The target was the mannitol-specific phosphotransferase enzyme IIA component of Mycoplasma pneumoniae, part of a bacterial phosphate relay for sugar uptake. Its sequence: MKLLKNNIYINVYLKNKQEIFEFVFKKFKEDGAVLDSFLPAIVERDKAASVAIGNYLFLPHPVYDEIANIQKEKMVFIGLKDVINIDGQPIKFICGLALKGEHQMDALQSLAIAFSDPEEVEKLVKDKDLTQDKVLEFLAKHN

The site combined helical surface with neighbouring loops, mixing hydrophobic side chains with polar and charged ones. The binder was an antibody Fv with a heavy chain (HC) and a light chain (LC), starting as: VH: QVQLVQSGAEVKKPGASVKVSCKAFGYTFKMYAIHWVRQAPGQGLEWVGWILMKVDFANYAQKFQGRVTMTRDTSISTAYMELSRLRSDDTAVYYCARFNIFILYNDIWGQGTMVTVSS VL: DIQMTQSPSSVSASVGDRVTIACRASESRNKLLNWYQQRPGKAPQLLIYATSKLASGVPSRFSGSGSGTDFTLTINSLQPEDFATYYCQQIYGFRATFGGGTKLEIK

Predicted starting complex, target first:
Amino acid sequence: MKLLKNNIYINVYLKNKQEIFEFVFKKFKEDGAVLDSFLPAIVERDKAASVAIGNYLFLPHPVYDEIANIQKEKMVFIGLKDVINIDGQPIKFICGLALKGEHQMDALQSLAIAFSDPEEVEKLVKDKDLTQDKVLEFLAKHN
Amino acid sequence: QVQLVQSGAEVKKPGASVKVSCKAFGYTFKMYAIHWVRQAPGQGLEWVGWILMKVDFANYAQKFQGRVTMTRDTSISTAYMELSRLRSDDTAVYYCARFNIFILYNDIWGQGTMVTVSS
Amino acid sequence: DIQMTQSPSSVSASVGDRVTIACRASESRNKLLNWYQQRPGKAPQLLIYATSKLASGVPSRFSGSGSGTDFTLTINSLQPEDFATYYCQQIYGFRATFGGGTKLEIK
């Protein structure tokens, strides 16, 4: 998985879907990873089929073919301070993807593995001492 | 022509095992998952589990934990489901279905494999 | 785990009728709800995904809606080829759960 430790943000306060998309976009924009049109692309992807996929996970990413907005490949992981409700589901974790082609599919499959066990996700949700290293360990568990 | 072709019908005794195959054609096998779904005679659809193709990882419905194993051989674009310690209520048609992990749906289904468990 | 309840279990209707099939989740869900059509003796086919999006080649007389725990499939102007059993499917945490099915019989 291409997630770097300094792209993991813990105890972040975000209230809703719009704030999440803007935060993810800002982190990618600051590094020159994406063009301005990346923000509406992830919004449109979520409208096509919600990226609140269960087990506390929210997954901002563009449609597979919309790679022109991506200048450098990057991932961001966000642990929220509080659980929030999005599309009728509790959300604690966000993983934003600025990845192209097969790298995006690889990341989606890795996240599917990591978030496949509800009990392990619940442990992560309830961990009051969550760290960047614990997030990396959780994501690498089956990789 | 995108399709999934399953192995033929099986008749088994209680306590035996069955292994059903599902061969993929016409698409990049590693880019999708495979779901296994069964349907007892006259009954609805029941999800058994899913398996990833690129990485050897499977996830099973709780009802089947300890009795089902899903595997794949990417060199021949084939997924497998093995169900052990068969009993009469395992009699069903077993479907494989391609799962689009991007949009989260089953868009291509195999023709089904009838497994009959009788003494 | 999540329970998906479909109603009615069967319905008999005439060509040209409007039919509505309900699917209820035991807990509030994220609109990752799909509908499948299964004709007698055939494998299921994807009809609707993400609650309301028509799969490729599906006629516009089919529509889906819903949120929270309550979802519906509507067939406007029923046709003879719509004789089939319909299943809802919830995707949650990459896992799937099917409803019990609704058999649609043409009068």
């Amino acid at each position: 998985m291409k997630l770097l430790k300094n792209n993991i943000y813990i105890n972040v306060y975000l209230k809703n879907k719009q704030e999440i998309f803007e935060f993810v976009f800002k982190k990618f924009k600051e590094d020159g990873a994406v063009l301005d049109s990346f923000l509406p692309a992830i919004v449109e992807r979520d409208k096509a089929a919600s990226v609140a996929i269960g087990n506390y996970l929210f997954l901002p990413h563009p449609v597979y073919d919309e790679i022109a907005n991506i200048q450098k490949e990057k991932m961001v992981f966000i642990g929220l301070k509080d659980v929030i409700n999005i599309d009728g589901q509790p959300i604690k974790f966000i993983c934003g993807l600025a990845l192209k082609g097969e790298h995006q599919m690889d990341a989606l499959q890795s996240l599917a593995i990591a978030f496949s066990d509800p009990e392990e996700v619940e442990k992560l949700v309830k961990d009051k001492d969550l760290t960047q290293d614990k997030v990396l360990e959780f994501l690498a568990k089956h990789n | 022509q995108v399709q999934l072709v399953q192995s033929g019908a099986e008749v088994k005794k209680p306590g035996a095992s069955v292994k059903v195959s599902c061969k993929a054609f016409g698409y990049t096998f590693k880019m999708y998952a495979i779901h296994w779904v069964r349907q007892a005679p006259g009954q609805g659809l029941e999800w058994v589990g899913w398996i990833l193709m690129k990485v050897d990882f499977a996830n099973y419905a709780q009802k089947f934990q300890g009795r089902v194993t899903m595997t794949r051989d990417t060199s021949i674009s084939t997924a497998y489901m093995e169900l052990s310690r068969l009993r009469s209520d395992d009699t069903a048609v077993y479907y494989c279905a391609r799962f689009n992990i991007f949009i989260l749906y089953n868009d291509i289904w195999g023709q089904g494999t009838m497994v009959t468990v009788s003494s | 785990d999540i329970q998906m309840t479909q109603s009615p279990s069967s319905v008999s209707a005439s060509v040209g009728d409007r039919v509505t099939i309900a699917c209820r989740a035991s807990e509030s869900r994220n609109k990752l709800l799909n509908w499948y059509q299964q004709r007698p003796g055939k494998a299921p086919q994807l009809l609707i995904y993400a609650t309301s999006k028509l799969a490729s080649g599906v006629p516009s007389r089919f529509s889906g809606s819903g949120s929270g725990t309550d979802f519906t499939l509507t067939i406007n102007s029923l046709q003879p080829e719509d004789f089939a059993t319909y299943y809802c499917q919830q995707i949650y945490g990459f896992r799937a759960t099917f409803g019990g099915g609704t058999k649609l019989e043409i009068k």

All structures and binding effects described here were predicted by computation, and none was measured. Numbering runs sequentially along each chain. Binder residues carry HC or LC, and residues without a prefix belong to the target.

At the start, the second HC binding loop lay along the helix from E102 to S116, while the third reached toward R45, H61 and L108. The LC loops covered the stretch from A48 to N55, along with Q89.

HC F57->M was flagged for a possible large loss of affinity. The phenylalanine, in the second HC loop, had rested against I113 and S116, and with methionine the complex could not be placed reliably. A rigid ring may suit this end of the helix better than a flexible chain.

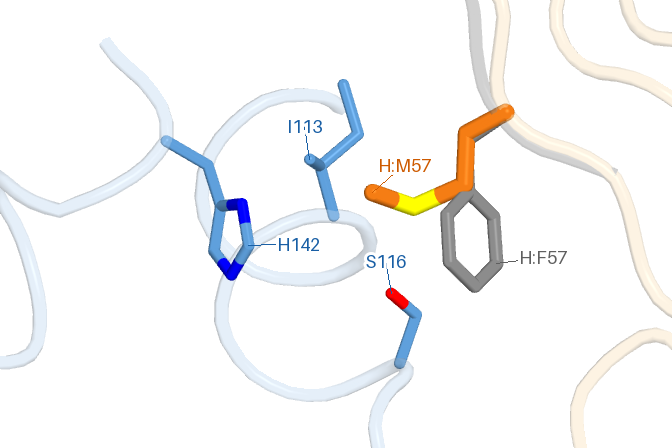
HC F57->M near I113, S116 and H142, with the old binder laid onto the new pose, the old side chain gray, the new one orange and target residues blue. Throughout, dashed lines are the polar contacts of just the one model drawn; the description keeps to bonds found in a majority of the models.

Once HC F102->I + LC A50->S + LC F94->V was made, the binder was predicted to grip far more loosely than the starting design. HC F102 had nestled among H61, V63, Y64, Q104, M105 and L108, LC A50 had met A49, and LC F94 had bridged I53 and A112. No dependable binding geometry emerged, and the loss could not be assigned to any one substitution.

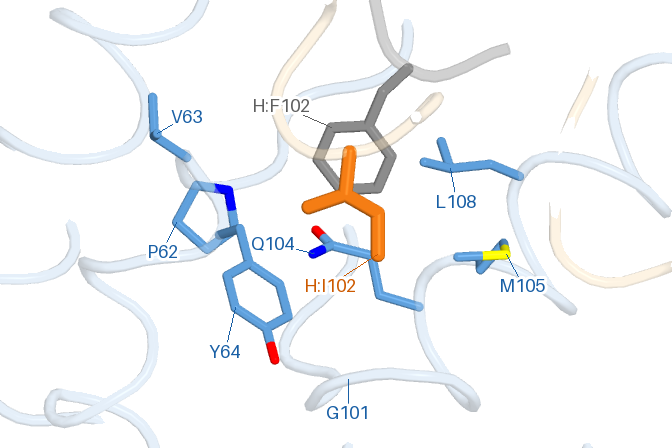
HC F102->I beside V63, Y64, Q104, M105 and L108.

For HC K54->R, the model expected binding to fall. Arginine kept the lysine's salt bridges to E102 and D106 and added contact with Q109, but HC F57 and HC N59 both let go of S116. The bulkier charged group may have shifted the loop along the helix.

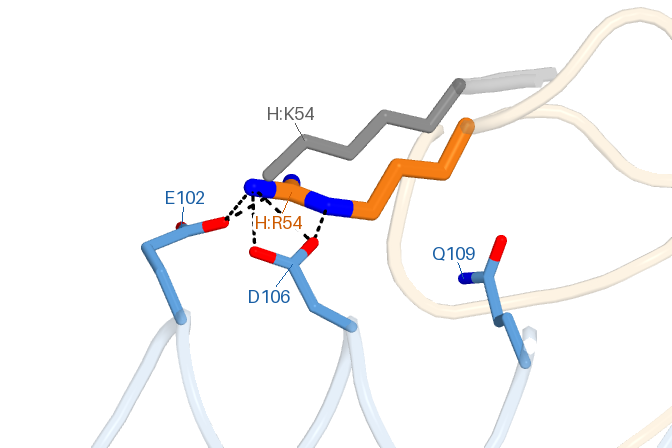
HC K54->R with E102, D106 and Q109.

Following HC N59->H, predicted binding was essentially unaltered. Histidine preserved the hydrogen bond to the S116 backbone and also leaned on that residue, while HC F57 lost its own contact there. It looked like an even trade, and the starting design was retained.

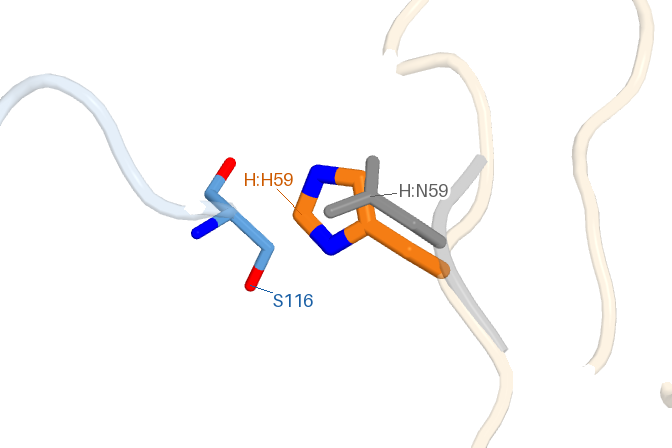
HC N59->H next to S116.

HC F102->H + LC N30->L drew a flag for possible affinity loss. Histidine kept much of the phenylalanine's packing and added hydrogen bonds to H61 and Q104. Leucine, in the first LC loop, gave up the asparagine's hydrogen bonds to Q89 and the A52 backbone, though its backbone paired with that of D87. Losing the amide may have outweighed the gains, but the substitutions were not tested apart.

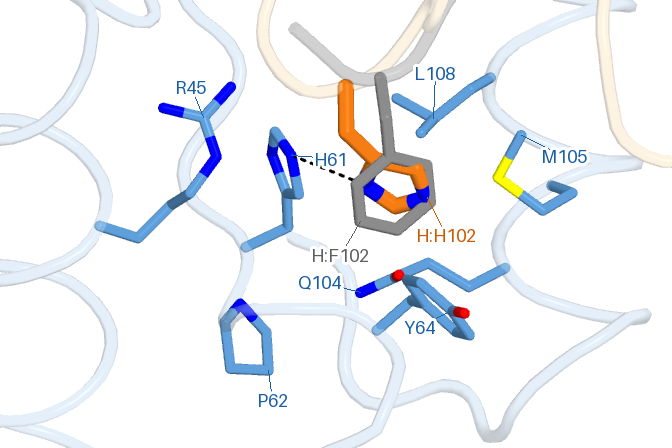
HC F102->H among R45, H61, Y64, Q104, M105 and L108.

With LC N30->K + LC Y92->Q in place, the modelled grip was far looser than that of the starting design. LC N30 had bonded to A52 and Q89, and LC Y92, in the third LC loop, had covered G54, N55 and Q89. Changing these neighbours of Q89 together may have unsettled the light chain, but the structure was too uncertain to show how.

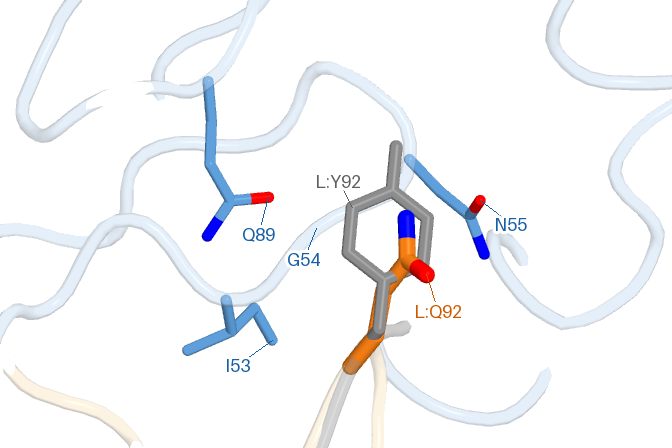
LC Y92->Q near I53, G54, N55 and Q89.

For LC Y92->H, binding was expected to hold. The smaller ring stayed against G54, left N55 and exchanged packing on Q89 for a hydrogen bond. Tyrosine therefore seemed dispensable, though the variant was not carried forward.

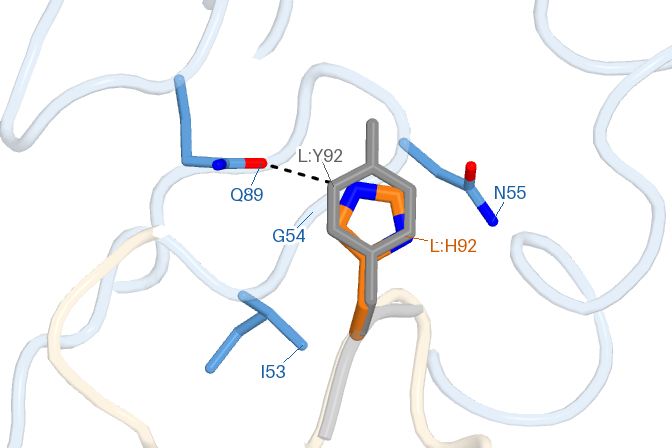
LC Y92->H beside I53, G54, N55 and Q89.

Following HC M31->N + HC F102->S + LC Y92->L, computed binding was enhanced. Asparagine, in the first HC loop, kept M105 but left E102, and leucine retained only a light touch around G54. Serine surrendered the phenylalanine's broad packing, kept the backbone bond to R45 and formed a hydrogen bond to H61. A small hydroxyl may suit that partly polar recess, although its contribution was not isolated. This became the best design so far.

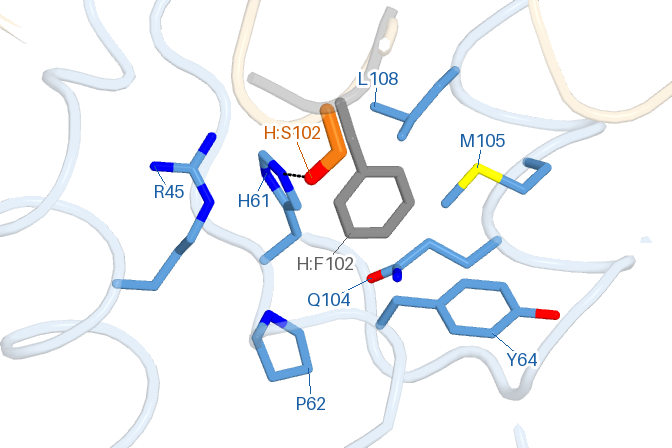
HC F102->S with R45, H61, Y64, M105 and L108.

The flag on HC N31->L + HC S102->P + LC Y49->V was a possible loss of affinity. Leucine touched E102 instead of M105, and the framework valine lost the tyrosine's glancing contact with A48. Proline lay against M105 and L108 and kept the backbone bond to R45, but it had no hydroxyl to offer H61, a plausible part of the cost.

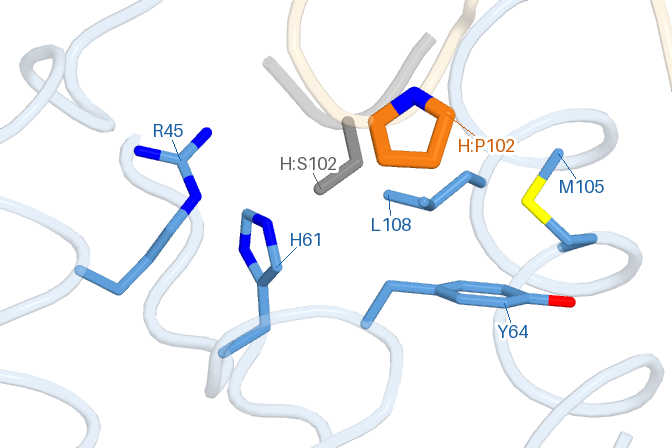
HC S102->P near R45, H61, Y64, M105 and L108.

Once HC V55->Y + HC I103->F was made, the binder was predicted to grip far more tightly than the best design so far. Valine had touched only I113, whereas tyrosine also lay against Q109 and hydrogen-bonded to S110. In the third HC loop, phenylalanine extended the isoleucine's contact with R45 to include A49. The larger aromatic side chains apparently covered surface that the shorter ones could not reach, and both were carried forward.

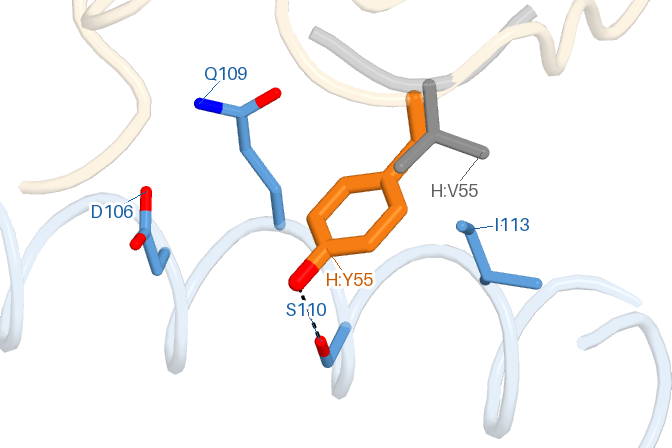
HC V55->Y alongside D106, Q109, S110 and I113.

For HC N31->S + HC F57->H, the model expected binding to stay about level. Serine still touched M105, and histidine kept I113 while losing S116. Set against the earlier methionine result, this suggested that a flat ring at HC position 57 mattered more than hydrophobicity alone. Neither substitution was adopted.

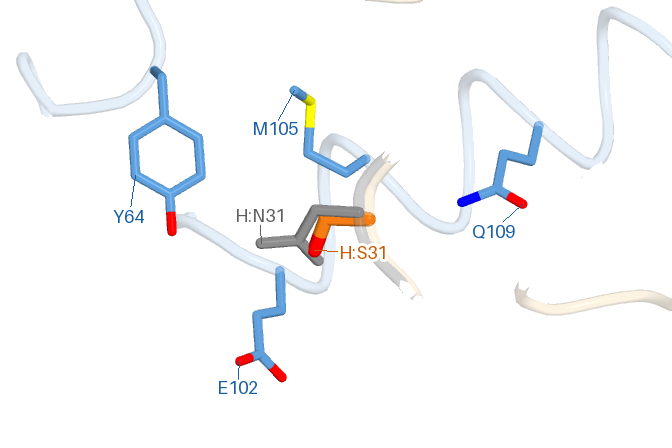
HC N31->S with Y64, E102, M105 and Q109.

After HC F103->L + LC L32->A + LC K53->N, predicted binding was slightly reduced. The new leucine reached R45 but not A49, and alanine was too short to keep LC L32's contact with I113's distant counterpart in the target loop, I53. Asparagine replaced the lysine's packing on A48 with a hydrogen bond to its backbone. Thinner hydrophobic coverage may explain the small decline.

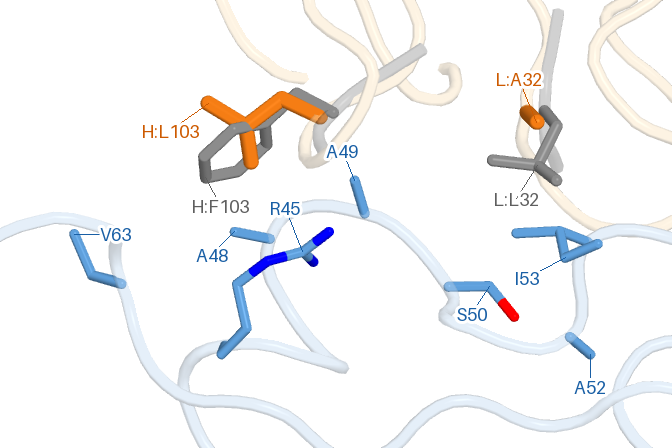
HC F103->L + LC L32->A near R45, A49, S50 and I53.

HC N31->L + HC Y55->L + LC A50->F was flagged for a possible steep drop in affinity. HC L55 still met Q109 and I113 but could not hydrogen-bond to S110. HC L31 spread onto Y64 and E102, and LC F50 onto S50, while HC I101 lost L108 and the HC K54 backbone lost Q109. The missing hydroxyl or crowding by the larger residues could have been responsible.

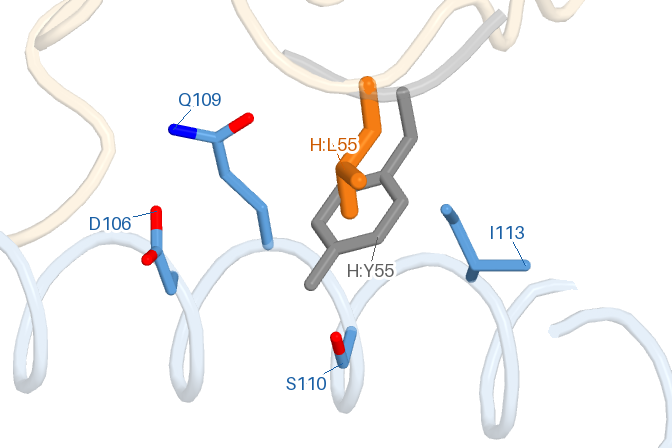
HC Y55->L beside D106, Q109, S110 and I113.

With HC K30->S + HC L104->I + LC L92->Q, the binder was expected to hold the target far more loosely than the best design so far. Serine kept the backbone bond to Q109, isoleucine stayed on I53, and glutamine gained a hydrogen bond to Q89. Elsewhere, HC F103 left A49 and HC K54 lost its bond to Q109. These modest changes did not explain so large a drop.

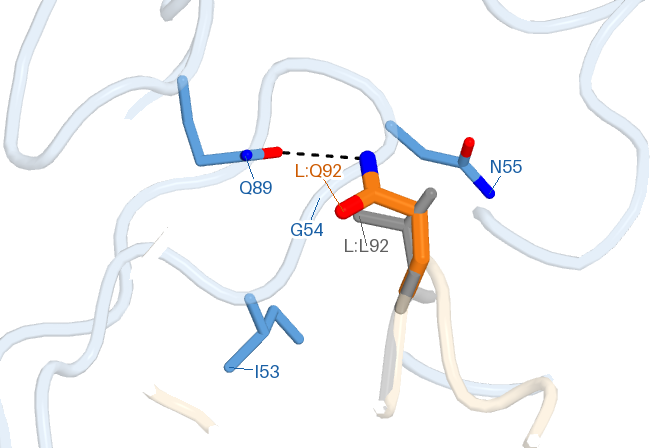
LC L92->Q with I53, G54, N55 and Q89.

For LC L32->A + LC K53->N, the model expected binding to hold, and the best design so far stood. Alanine again lost I53, and asparagine again bonded to the A48 backbone. Since the same pair had fared slightly worse when joined by HC F103->L, the comparison pointed to a small benefit from phenylalanine at that position.

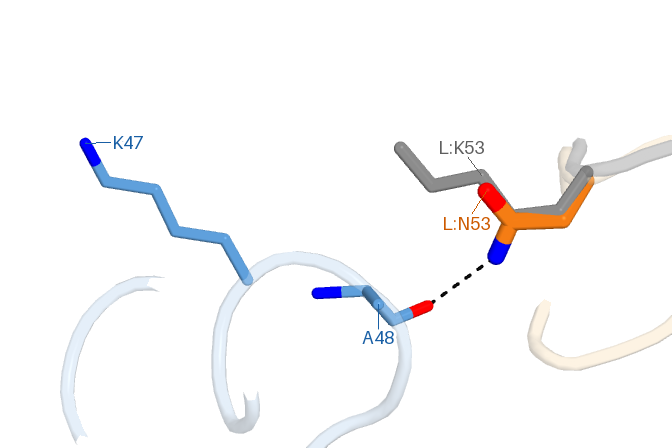
LC K53->N next to K47 and A48.

Following HC I101->Y + LC N30->Q + LC Y49->M, modelled binding was greatly reduced. Tyrosine added packing on M105 and a hydrogen bond to Q109. The longer glutamine, however, lost the A52 backbone and lay against D87 and G88, and methionine made no lasting contact. LC L32 and LC A50 also came away from I53 and A49, suggesting that the light chain had been displaced.

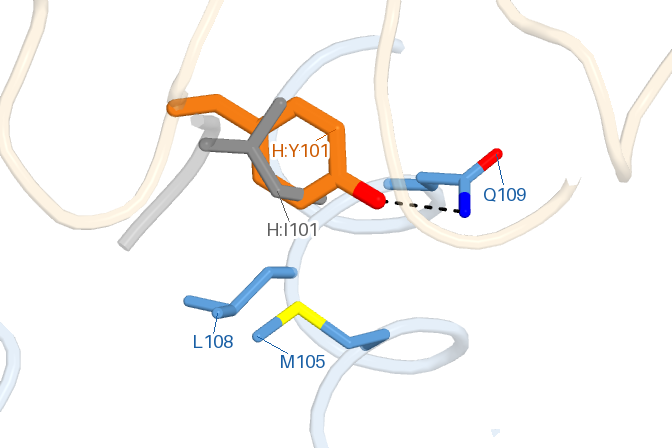
HC I101->Y among M105, L108 and Q109.

HC L52->S was flagged for a possible affinity gain. Leucine, in the second HC loop, had pressed against Q109 and I113, whereas serine hydrogen-bonded to Q109 and still touched I113. The HC N31 backbone also bonded to Q109, HC Y32 met M105 and HC W50 met A112, although HC Y55 lost its bond to S110 and HC F57 left S116. The small polar side chain probably let the loops settle around Q109. This became the best design so far.

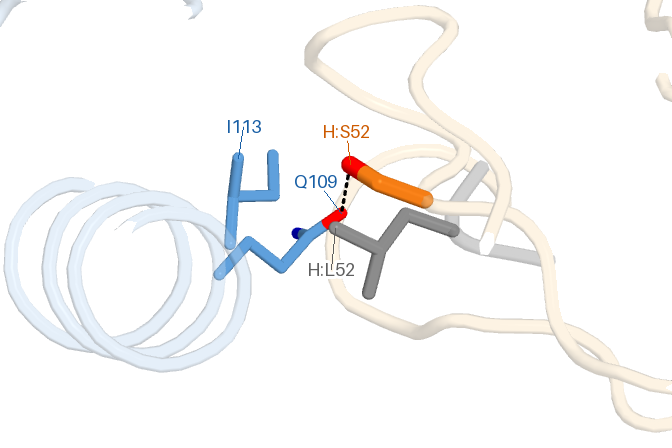
HC L52->S with Q109 and I113.

Once HC N31->K + HC M53->H was made, the predicted grip was looser than that of the best design so far. Lysine touched E102 instead of M105, without forming a salt bridge. Histidine only grazed Q109, where the methionine's backbone had made a hydrogen bond, and HC K54 lost its backbone bond there too. Disturbance around Q109 was a likely cause.

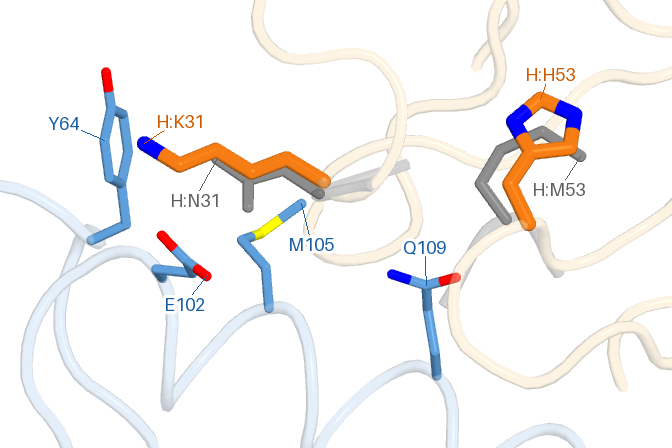
HC N31->K + HC M53->H near Y64, E102, M105 and Q109.

The best design overall carried HC M31->N + HC L52->S + HC V55->Y + HC F102->S + HC I103->F + LC Y92->L. Its interface was modelled with confidence, and it was predicted to bind far better than the start. Its sequence: VH: QVQLVQSGAEVKKPGASVKVSCKAFGYTFKNYAIHWVRQAPGQGLEWVGWISMKYDFANYAQKFQGRVTMTRDTSISTAYMELSRLRSDDTAVYYCARFNISFLYNDIWGQGTMVTVSS VL: DIQMTQSPSSVSASVGDRVTIACRASESRNKLLNWYQQRPGKAPQLLIYATSKLASGVPSRFSGSGSGTDFTLTINSLQPEDFATYYCQQILGFRATFGGGTKLEIK

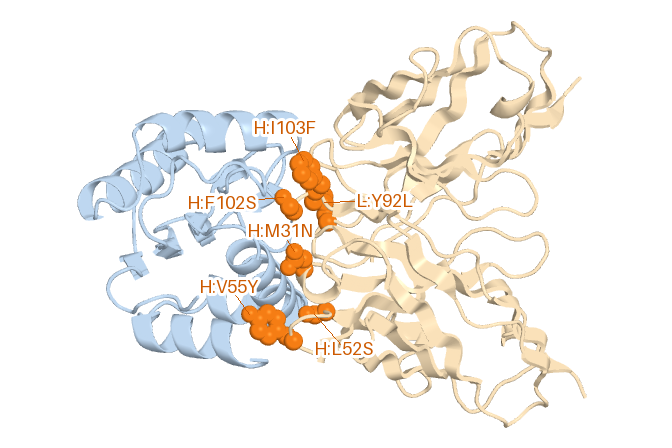
The final complex, with the target pale blue, the binder pale orange and side chains that differ from the start as orange spheres.

The predictions favored a binder that surrounded Q109 with hydrogen bonds, from a small serine at HC position 52 and the backbones of HC K30, HC N31, HC M53 and HC K54. Along the same helix, they favored lysine over arginine opposite D106, tyrosine at HC position 55, and a ring at HC position 57 against I113. In the third HC loop, the preferred arrangement placed HC I101 on L108, a small hydroxyl at HC position 102 toward R45 and H61, and an aromatic at HC position 103 across R45 and A49. I53 was enclosed by the hydrophobic HC L104, LC L32, LC L92 and LC F94, with LC N30 and LC G93 bonding to the target loop's backbone.

The clearest things to avoid were methionine at HC position 57 and arginine at HC position 54, each predicted to weaken binding on its own. Variants that replaced LC N30, put glutamine at LC position 92, or put leucine or lysine at HC position 31 also lost ground, though always alongside other substitutions. Extra contact alone was a poor guide, and the predictions favored added bulk where it left the bonds to Q109 and the packing on A49 and I53 intact.